Substitutions in a minibinder against an Erysipelotrichaceae DNA ligase

Target, DNA ligase from Erysipelotrichaceae bacterium (possibly a single domain): MNLDGWQAKSIDNLLSAIESSKNNSMERLLFGLGIKEVGEKMAKILSKKFLNLDSLAKATMEDLLEISDVGPVVAESIFNWFRSEKNINTINTLRELGLNFIYKGQVSSAANSYFSGKTIVLTGTLTSMGRKEASELLENLGGKVTGSVSRSTDIVLAGSDAGSKLDKARELGIEVMDETTFLSLIK

Starting binder, 67 residues: MSEEEIEEEIEEAKEILELLMEIIREIYEEAEERGEPLSSESQALITLLNVAHHDVEEELEELEEEQ

Backbone model:
């Protein structure tokens, strides 16, 4: 990168702005990708619906068309964009650069009320998002995600193939939430 | 924040926006000179620069509203 003729302070300010922008909520990144038909408003709608970029990337045409503001032209644009090898490589590079893929806005008042102040343990495999993404979402809702079930655990979020943590939750009388219920709360 | 401090931040924001646009333009011009489509790495960098540009644009709008 050729920055000849610019003061060191100006370059420092630039680099700080770039680094800060990596922590923006998902919709900022989504808009920045330049997907045809996906403007600023649409990026926010999609981000609120899918909560992370990886979930949006896996969306089917049927999933996209269920959104009232999304018609066939917009849905096809999104679907095809995430099926391009070059675009997937762009996404992987952005992940390596450390950009945030998670929606950080308010998901819903009900979700925040439900999870805020709670200690949550994840177990098993979620189909809608990865363990890291789920942990970050729960923490953004005010929850505390821990690795072990204890008497202080309020909720065990159980995906498929849940193991001994689910058994321990049942022994201690701890609420067990399945993925479907979790997804309905955060919508 | 004093009026003088607000004006200084406005000028800094404008300078950052100019730098971002210049870098983005150089990336596109380099690809055009080679006769090649943008690489995935260049596209990722442009995406990051565009996100930063929108951030600074919003900051600038907020500062200008305080005048």
């Amino acid at each position: 990168m050729n920055l000849d003729g610019w003061q060191a302070k100006s370059i420092d300010n630039l680099l700080s702005a770039i680094e800060s922008s990596k922590n923006n909520s998902m919709e900022r990144l989504l808009f920045g990708l330049g997907i045809k038909e996906v403007g600023e408003k649409m990026a926010k709608i999609l981000s609120k619906k899918f909560l992370n970029l990886d979930s949006l990337a896996k969306a089917t045409m049927e999933d996209l068309l269920e959104i009232s503001d999304v018609g066939p032209v917009v849905a096809e644009s999104i679907f095809n964009w995430f099926r391009s090898e070059k675009n997937i490589n762009t996404i992987n590079t952005l992940r390596e650069l450390g950009l945030n893929f998670i929606y950080k806005g308010q998901v819903s008042s009900a979700a925040n009320s439900y999870f805020s102040g709670k200690t949550i343990v994840l177990t098993g495999t979620l189909t809608s998002m990865g363990r890291k993404e789920a942990s970050e979402l729960l923490e953004n809702l005010g929850g505390k995600v821990t690795g072990s079930v204890s008497r202080s655990t309020d909720i065990v979020l159980a995906g498929s193939d849940a193991g001994s943590k689910l058994d321990k939750a049942r022994e201690l009388g701890i609420e067990v939430m399945d993925e479907t219920t979790f997804l309905s709360l955060i919508k | 924040m004093s009026e003088e401090e607000i004006e200084e931040e406005i000028e800094e924001a404008k300078e950052i926006l100019e730098l971002l646009m210049e870098i983005i333009r150089e990336i596109y011009e380099e690809a055009e000179e080679r006769g090649e489509p943008l690489s995935s790495e260049s596209q990722a960098l442009i995406t990051l620069l565009n996100v930063a540009h929108h951030d600074v644009e919003e900051e600038l709008e907020e500062l200008e509203e305080e005048q």

The site is mostly helical. The binder's first helix lies along target W6, K9, S10, N13 and L14. Its second helix crosses nonpolar target I18, L94 and L99, with K86 and T90 toward one end and N24 and R28 toward the other. Every structure and outcome here comes from a prediction model, and none from an assay. Each variant is built from and compared with the incumbent, the best design so far. Substitutions are always in the binder, and target residues are marked as such.

Variant 1. E12->T, E15->M and I23->M alter the first helix. E12 forms a salt bridge with target K9, E15 leans on target W6 and hydrogen-bonds to target S10, and I23 meets target M1. Predicted binding is essentially unchanged, and the starting design stays. T12 rests against target N13, while M15 and M23 only graze the target. Binder H54 gains a hydrogen bond to target R28. The original contacts appear dispensable, unless that gain masks their loss.

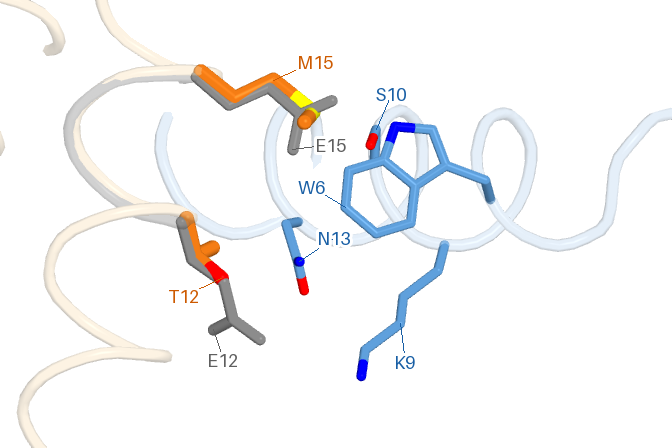
E15->M and E12->T beside target W6, K9, S10 and N13, with old side chains gray, new ones orange and target residues blue. These views use one predicted model apiece and draw its polar contacts as dashes; a bond that most other predictions lack is treated as absent in the text.

Variant 2. L48->I changes a second-helix leucine nestled among target I18, K22 and L99. This is predicted to diminish binding sharply, and it is dropped. I48 keeps target L99 and picks up L94, but no longer reaches I18 or K22. Isoleucine is as large and as nonpolar as leucine but branches closer to the backbone, so the pocket probably selects for shape.

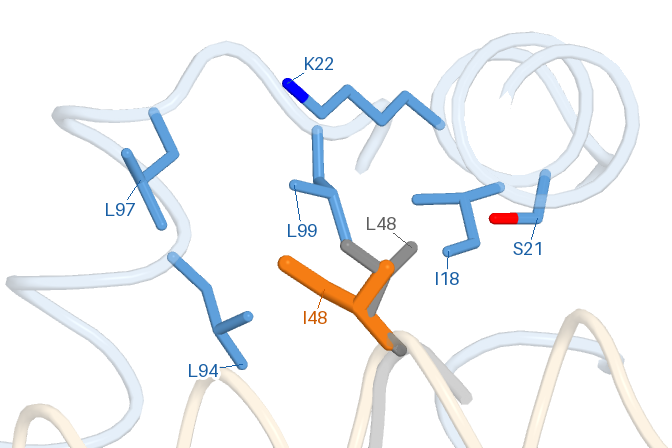
L48->I among target I18, S21, K22, L94, L97 and L99.

Variant 3. E15->S, L19->P and I23->V fall along one face of the first helix. E15 contacts target W6 and S10, L19 covers target W6, S10 and L14, and I23 touches target M1. A large drop in binding is predicted, so the incumbent stands. S15 and V23 make no lasting contact, and P19 merely brushes target L14. Shorter side chains strip this face, and proline, which lacks a backbone NH, may also distort the helix. The individual effects cannot be separated.

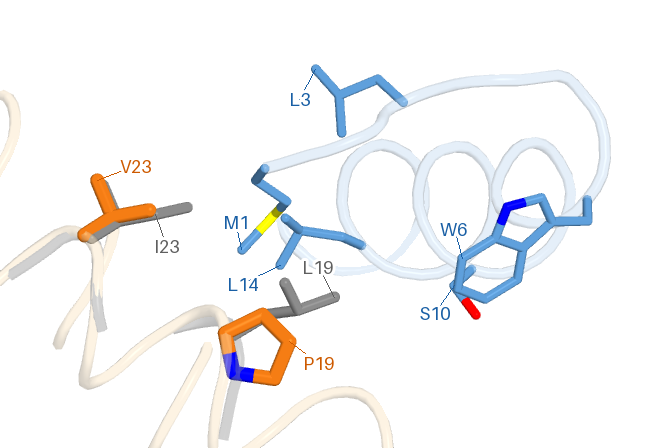
L19->P and I23->V near target M1, L3, W6, S10 and L14.

Variant 4. E12->K reverses the charge paired with target K9, and L19->V shortens the side chain over target W6, S10 and L14. The pair is predicted to diminish binding and is not kept. K12 lies against target N13, and V19 retains target W6 and L14 but not S10. Variant 1 loses both the salt bridge and this S10 contact without evident cost. Likelier causes are therefore the positive charge near target K9, or valine's smaller surface and weaker preference for helices.

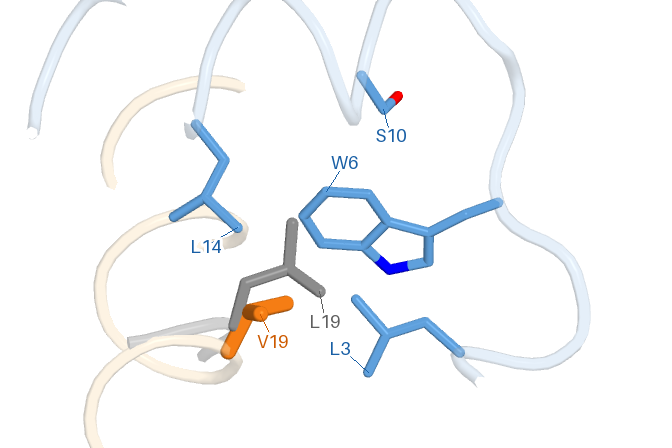
L19->V with target L3, W6, S10 and L14.

Variant 5. E18->K, S40->D and L48->A come together. E18 grazes target W6, S40 hydrogen-bonds to the backbone of target K86 and touches N89, and L48 sits among target I18, K22 and L99. The set is predicted to diminish binding greatly and is discarded. K18 has no stable partner, whereas D40 gains a salt bridge to target K86 and a hydrogen bond to N89. A48 reaches only target L99. Given variant 2, the underfilled pocket is the leading suspect, and the new polar bonds do not rescue the design.

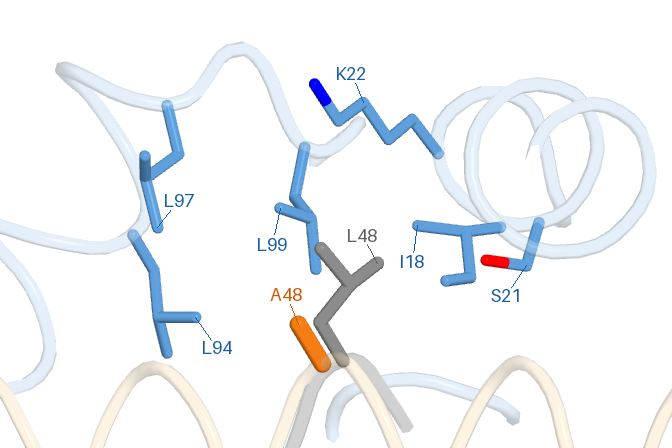
L48->A among target I18, S21, K22, L94, L97 and L99.

Variant 6. E26->M, E41->R and A44->P replace a glutamate with no regular target partner, a glutamate that skims target T93, and an alanine set against target T93 and L94. Predicted binding falls steeply, and the incumbent remains. M26 and R41 do not engage the target. P44 keeps the alanine's contacts and adds target T90, but nearby binder S40 loses its hold on target K86 and N89. Proline may disturb the start of the second helix, although it is not tested alone.

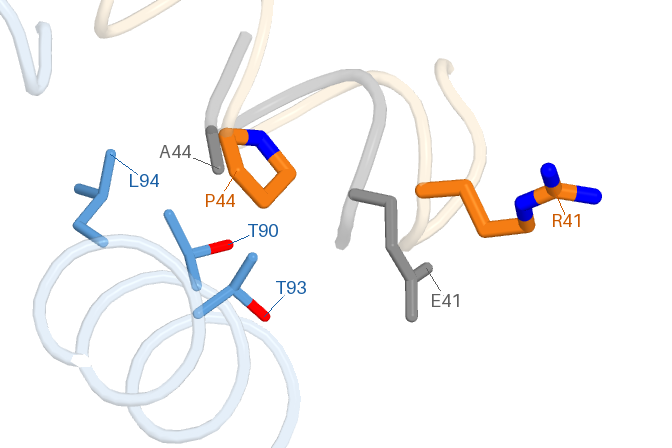
A44->P and E41->R facing target T90, T93 and L94.

Variant 7. L20->F enlarges a side chain on target L14 and I18, while L49->A trims another on target I18. Together they are predicted to diminish binding, and neither is retained. F20 keeps the leucine's partners and adds target A17, while A49 loses touch with the target. Reduced cover over target I18 could explain the result, as could crowding by the new ring.

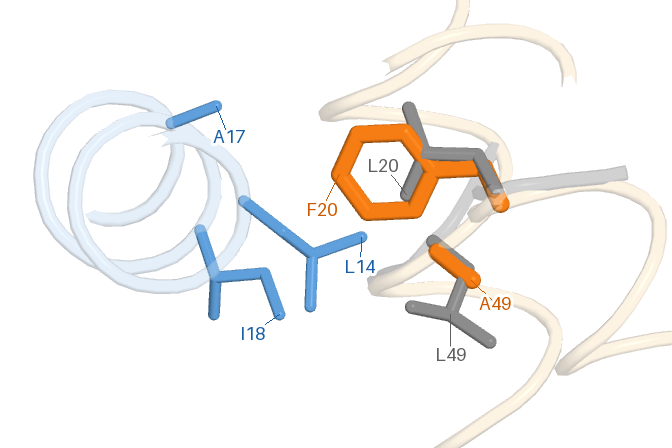
L20->F and L49->A around target L14, A17 and I18.

Variant 8. E22->R changes a residue in marginal contact with target W6, and A52->Y changes a small one against target I18. The prediction is diminished binding, so the incumbent holds. R22 just brushes target N2, and Y52 spreads over target L14, A17 and I18. Meanwhile, binder E12, E15 and I16 lose their interactions with target K9, S10 and N13, respectively. The tyrosine may wedge the first helix away from the target, though the arginine could also contribute.

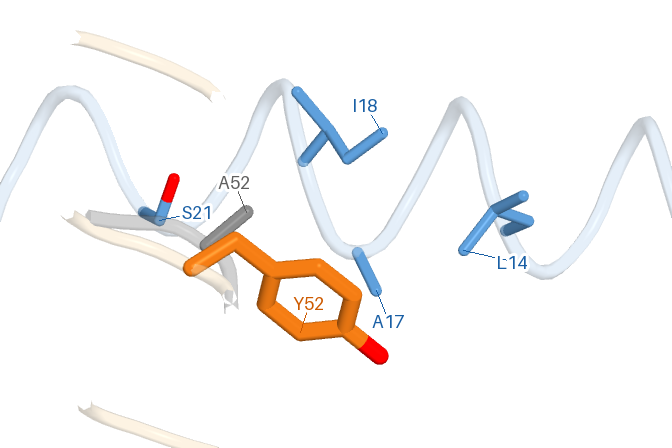
A52->Y against target L14, A17, I18 and S21.

Variant 9. V51->Y puts an aromatic ring where valine contacts target S21 and R28. It is predicted to diminish binding severely and is set aside. The model cannot place this binder reliably, so no new contacts can be read. One plausible inference is that the ring is too large for the space.

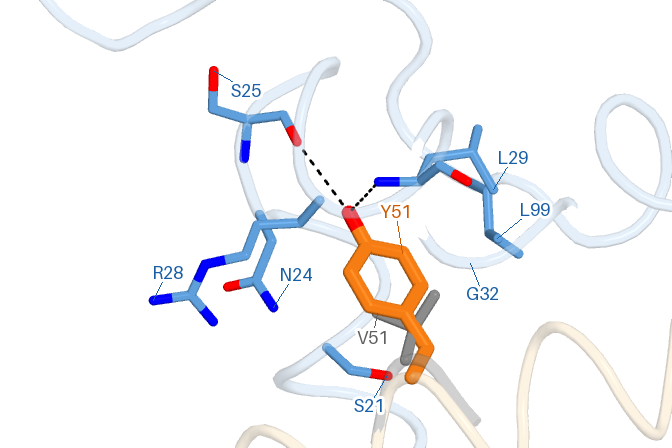
V51->Y with target S21, N24, S25, R28, L29, G32 and L99.

Variant 10. V51->L replaces the same valine, on target S21 and R28, with a side chain one carbon larger. This is predicted to boost binding, and it becomes the incumbent. L51 keeps target R28 and trades S21 for nonpolar L29, while binder T47 and H54 give up contacts with target L33 and F31, respectively. Leucine probably reaches a hydrophobic surface that valine falls short of, without the bulk of tyrosine.

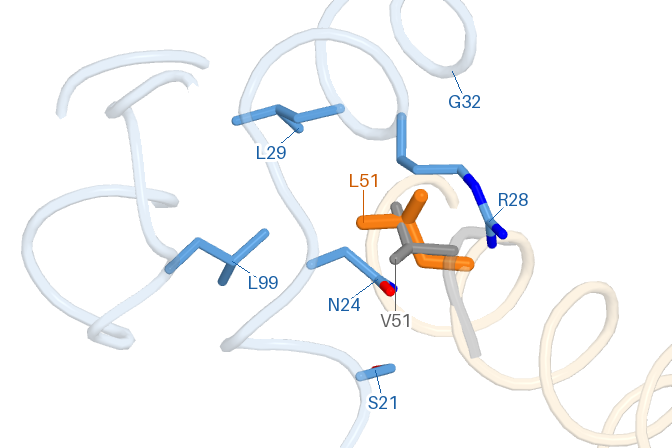
V51->L with target S21, N24, R28, L29, G32 and L99.

Variant 11. I16->V and L19->M adjust the first helix, where I16 touches target N13 and L14, and L19 covers target W6, S10 and L14. The pair is predicted to boost binding, and both substitutions join L51 in the incumbent. The new residues keep the same partners, so the contacts do not explain the gain. Flexible methionine may fit this surface more closely, in keeping with the poorer results for variants carrying valine or proline at 19, but V16 may share the credit.

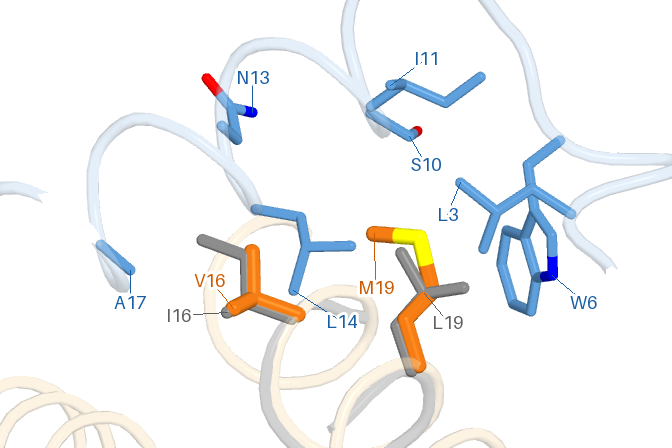
L19->M and I16->V along target L3, W6, S10, I11, N13, L14 and A17.

Variant 12. K14->R exchanges one positive side chain for another at a first-helix position with no persistent target contact. Predicted binding holds level, and K14 stays. R14 also has no partner on the target, so little effect would be expected.

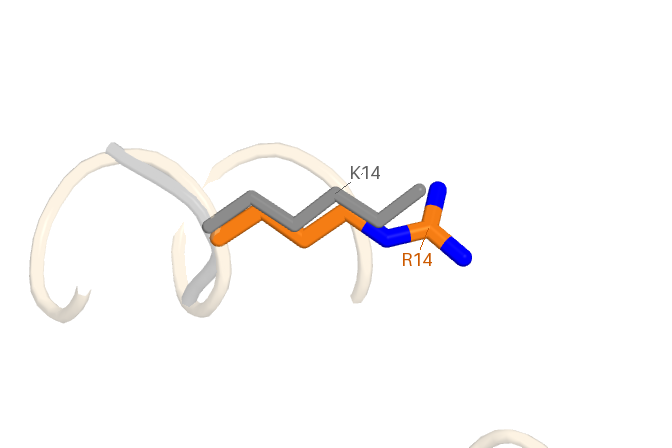
K14->R, with no target residue close enough to be drawn.

Variant 13. I23->L, L38->P and S40->G are combined. In the incumbent, I23 touches target M1 and L3, the backbone of loop residue L38 hydrogen-bonds to target K86, and S40 contacts target K86 and N89. No appreciable change in binding is predicted, and none is kept. L23 trades target L3 for L14, P38 preserves the bond to target K86, and G40 bonds through its backbone to target T90. These look like even exchanges. Proline is probably easier to accommodate in this loop than within a helix.

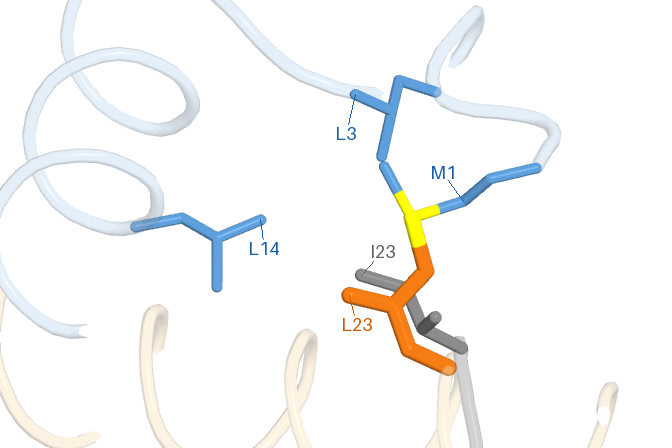
I23->L near target M1, L3 and L14.

Variant 14. L38->P and S40->G again replace the residues bonded to target K86, now with E65->A at a position that does not engage the target. Binding is predicted to stay about the same, leaving the incumbent in place. P38 and G40 make the same backbone bonds as in variant 13, and A65 has no target partner. Binder A44 gains target T90 as binder T47 loses target L94, which suggests a small, balanced shift of the second helix.

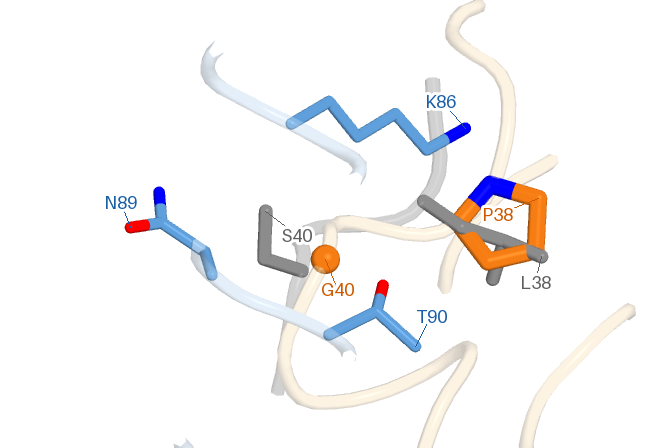
S40->G and L38->P beside target K86, N89 and T90.

Variant 15. E26->Q, S40->G and L49->Y span both helices. In the incumbent, E26 hydrogen-bonds to the backbone of target N2, S40 contacts target K86 and N89, and L49 lies on target I18. The combination is predicted to boost binding, and all three enter the incumbent. Q26 keeps its hydrogen bond and also rests against target N2, G40 bonds to target T90, and Y49 stays on target I18. Binder M19 and E41 add contacts with target L3 and T93, respectively. A closer fit of neutral glutamine or broader cover from tyrosine could account for the gain.

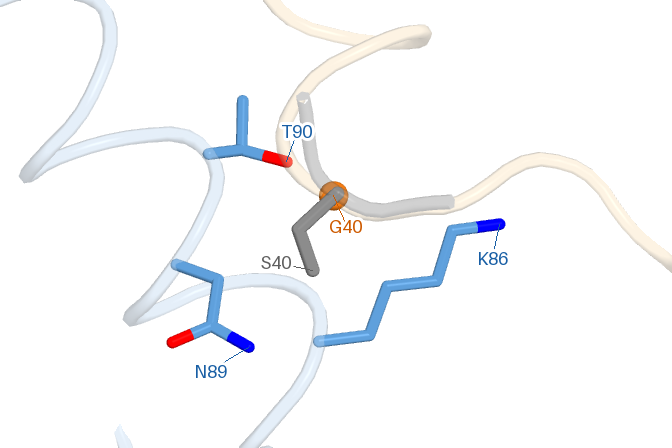
S40->G beside target K86, N89 and T90.

Variant 16. G40->S restores serine where glycine's backbone bonds to target T90. Predicted binding barely moves, and G40 is retained. S40 recovers its contacts with target K86 and N89, and the shift at binder A44 and T47 reverses. The two arrangements seem equivalent, which points to Q26, Y49 or both as the source of the gain in variant 15.

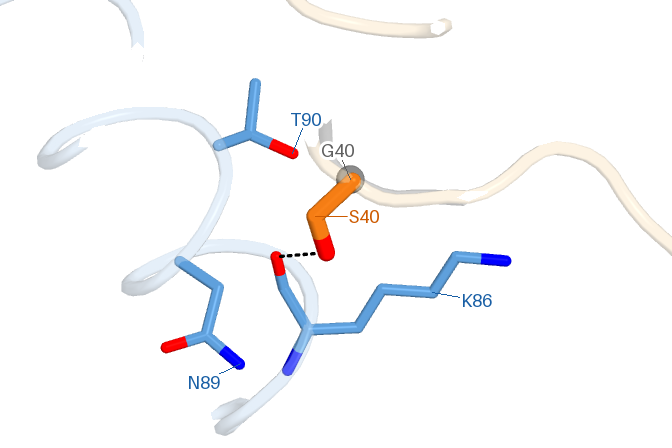
G40->S beside target K86, N89 and T90.

Variant 17. E41->L replaces a glutamate resting on target T93, and E58->D shortens one that forms a salt bridge with target R28. The pair is predicted to diminish binding strongly and is rejected. No dependable placement of the binder emerges, so the cause is uncertain. Aspartate might fall short of target R28, or leucine might suit the polar surroundings of target T93 poorly.

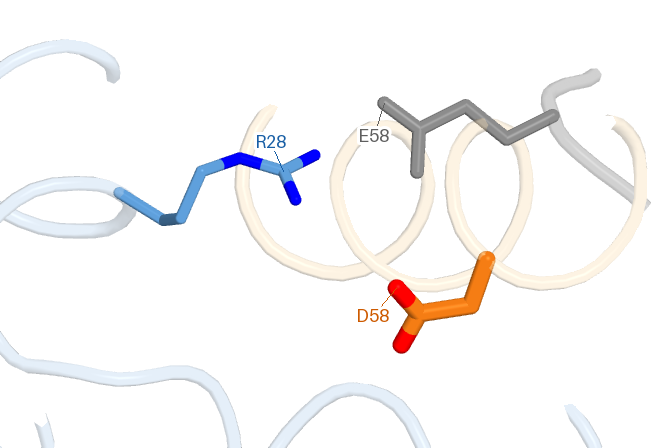
E58->D near target R28, with the variant laid onto the earlier design's pose.

The best design overall is variant 15, which carries I16->V, L19->M, E26->Q, S40->G, L49->Y and V51->L. It is predicted to bind far better than the start, and its interface is modelled with confidence.

Final binder: MSEEEIEEEIEEAKEVLEMLMEIIRQIYEEAEERGEPLSGESQALITLYNLAHHDVEEELEELEEEQ

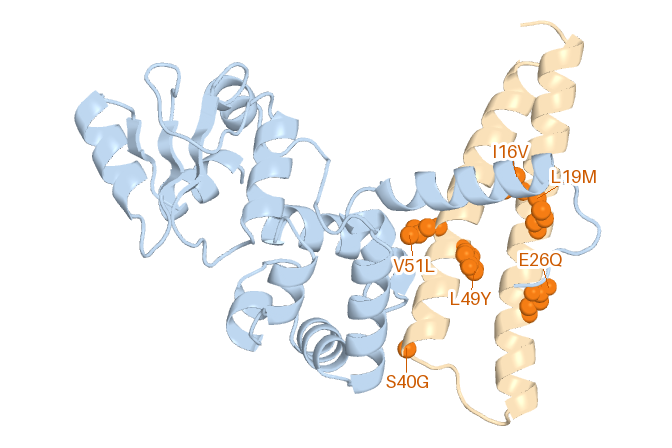
The whole final complex, with the target pale blue, the binder pale orange and side chains that differ from the start shown as orange spheres.

For this target, the predictions favor a closely fitted nonpolar center. The clearest preferences are leucine at binder position 48, among target I18, K22 and L99, and leucine at 51, against target R28 and L29. Evidence from combined substitutions supports V16 and M19 over target L14, leucine at 20 and a large side chain such as tyrosine at 49 over target I18, and alanine at the close approaches of 44 and 52.

Around that center, the favored design has polar partners: Q26 for target N2, D55 and E58 for target R28, and a backbone bond from position 38 to target K86. D55 is never varied, and E58 changes only alongside E41, so keeping these is a precaution. Glycine and serine serve equally at 40, and positions 12, 14, 15, 23, 38 and 65 show some latitude.

The predictions disfavor isoleucine at 48 and tyrosine at 51 directly. Less certainly, they argue against shrinking 19, 48 or 49, aromatic rings at 20 or 52, proline at helical positions 19 and 44, and a positive charge facing target K9.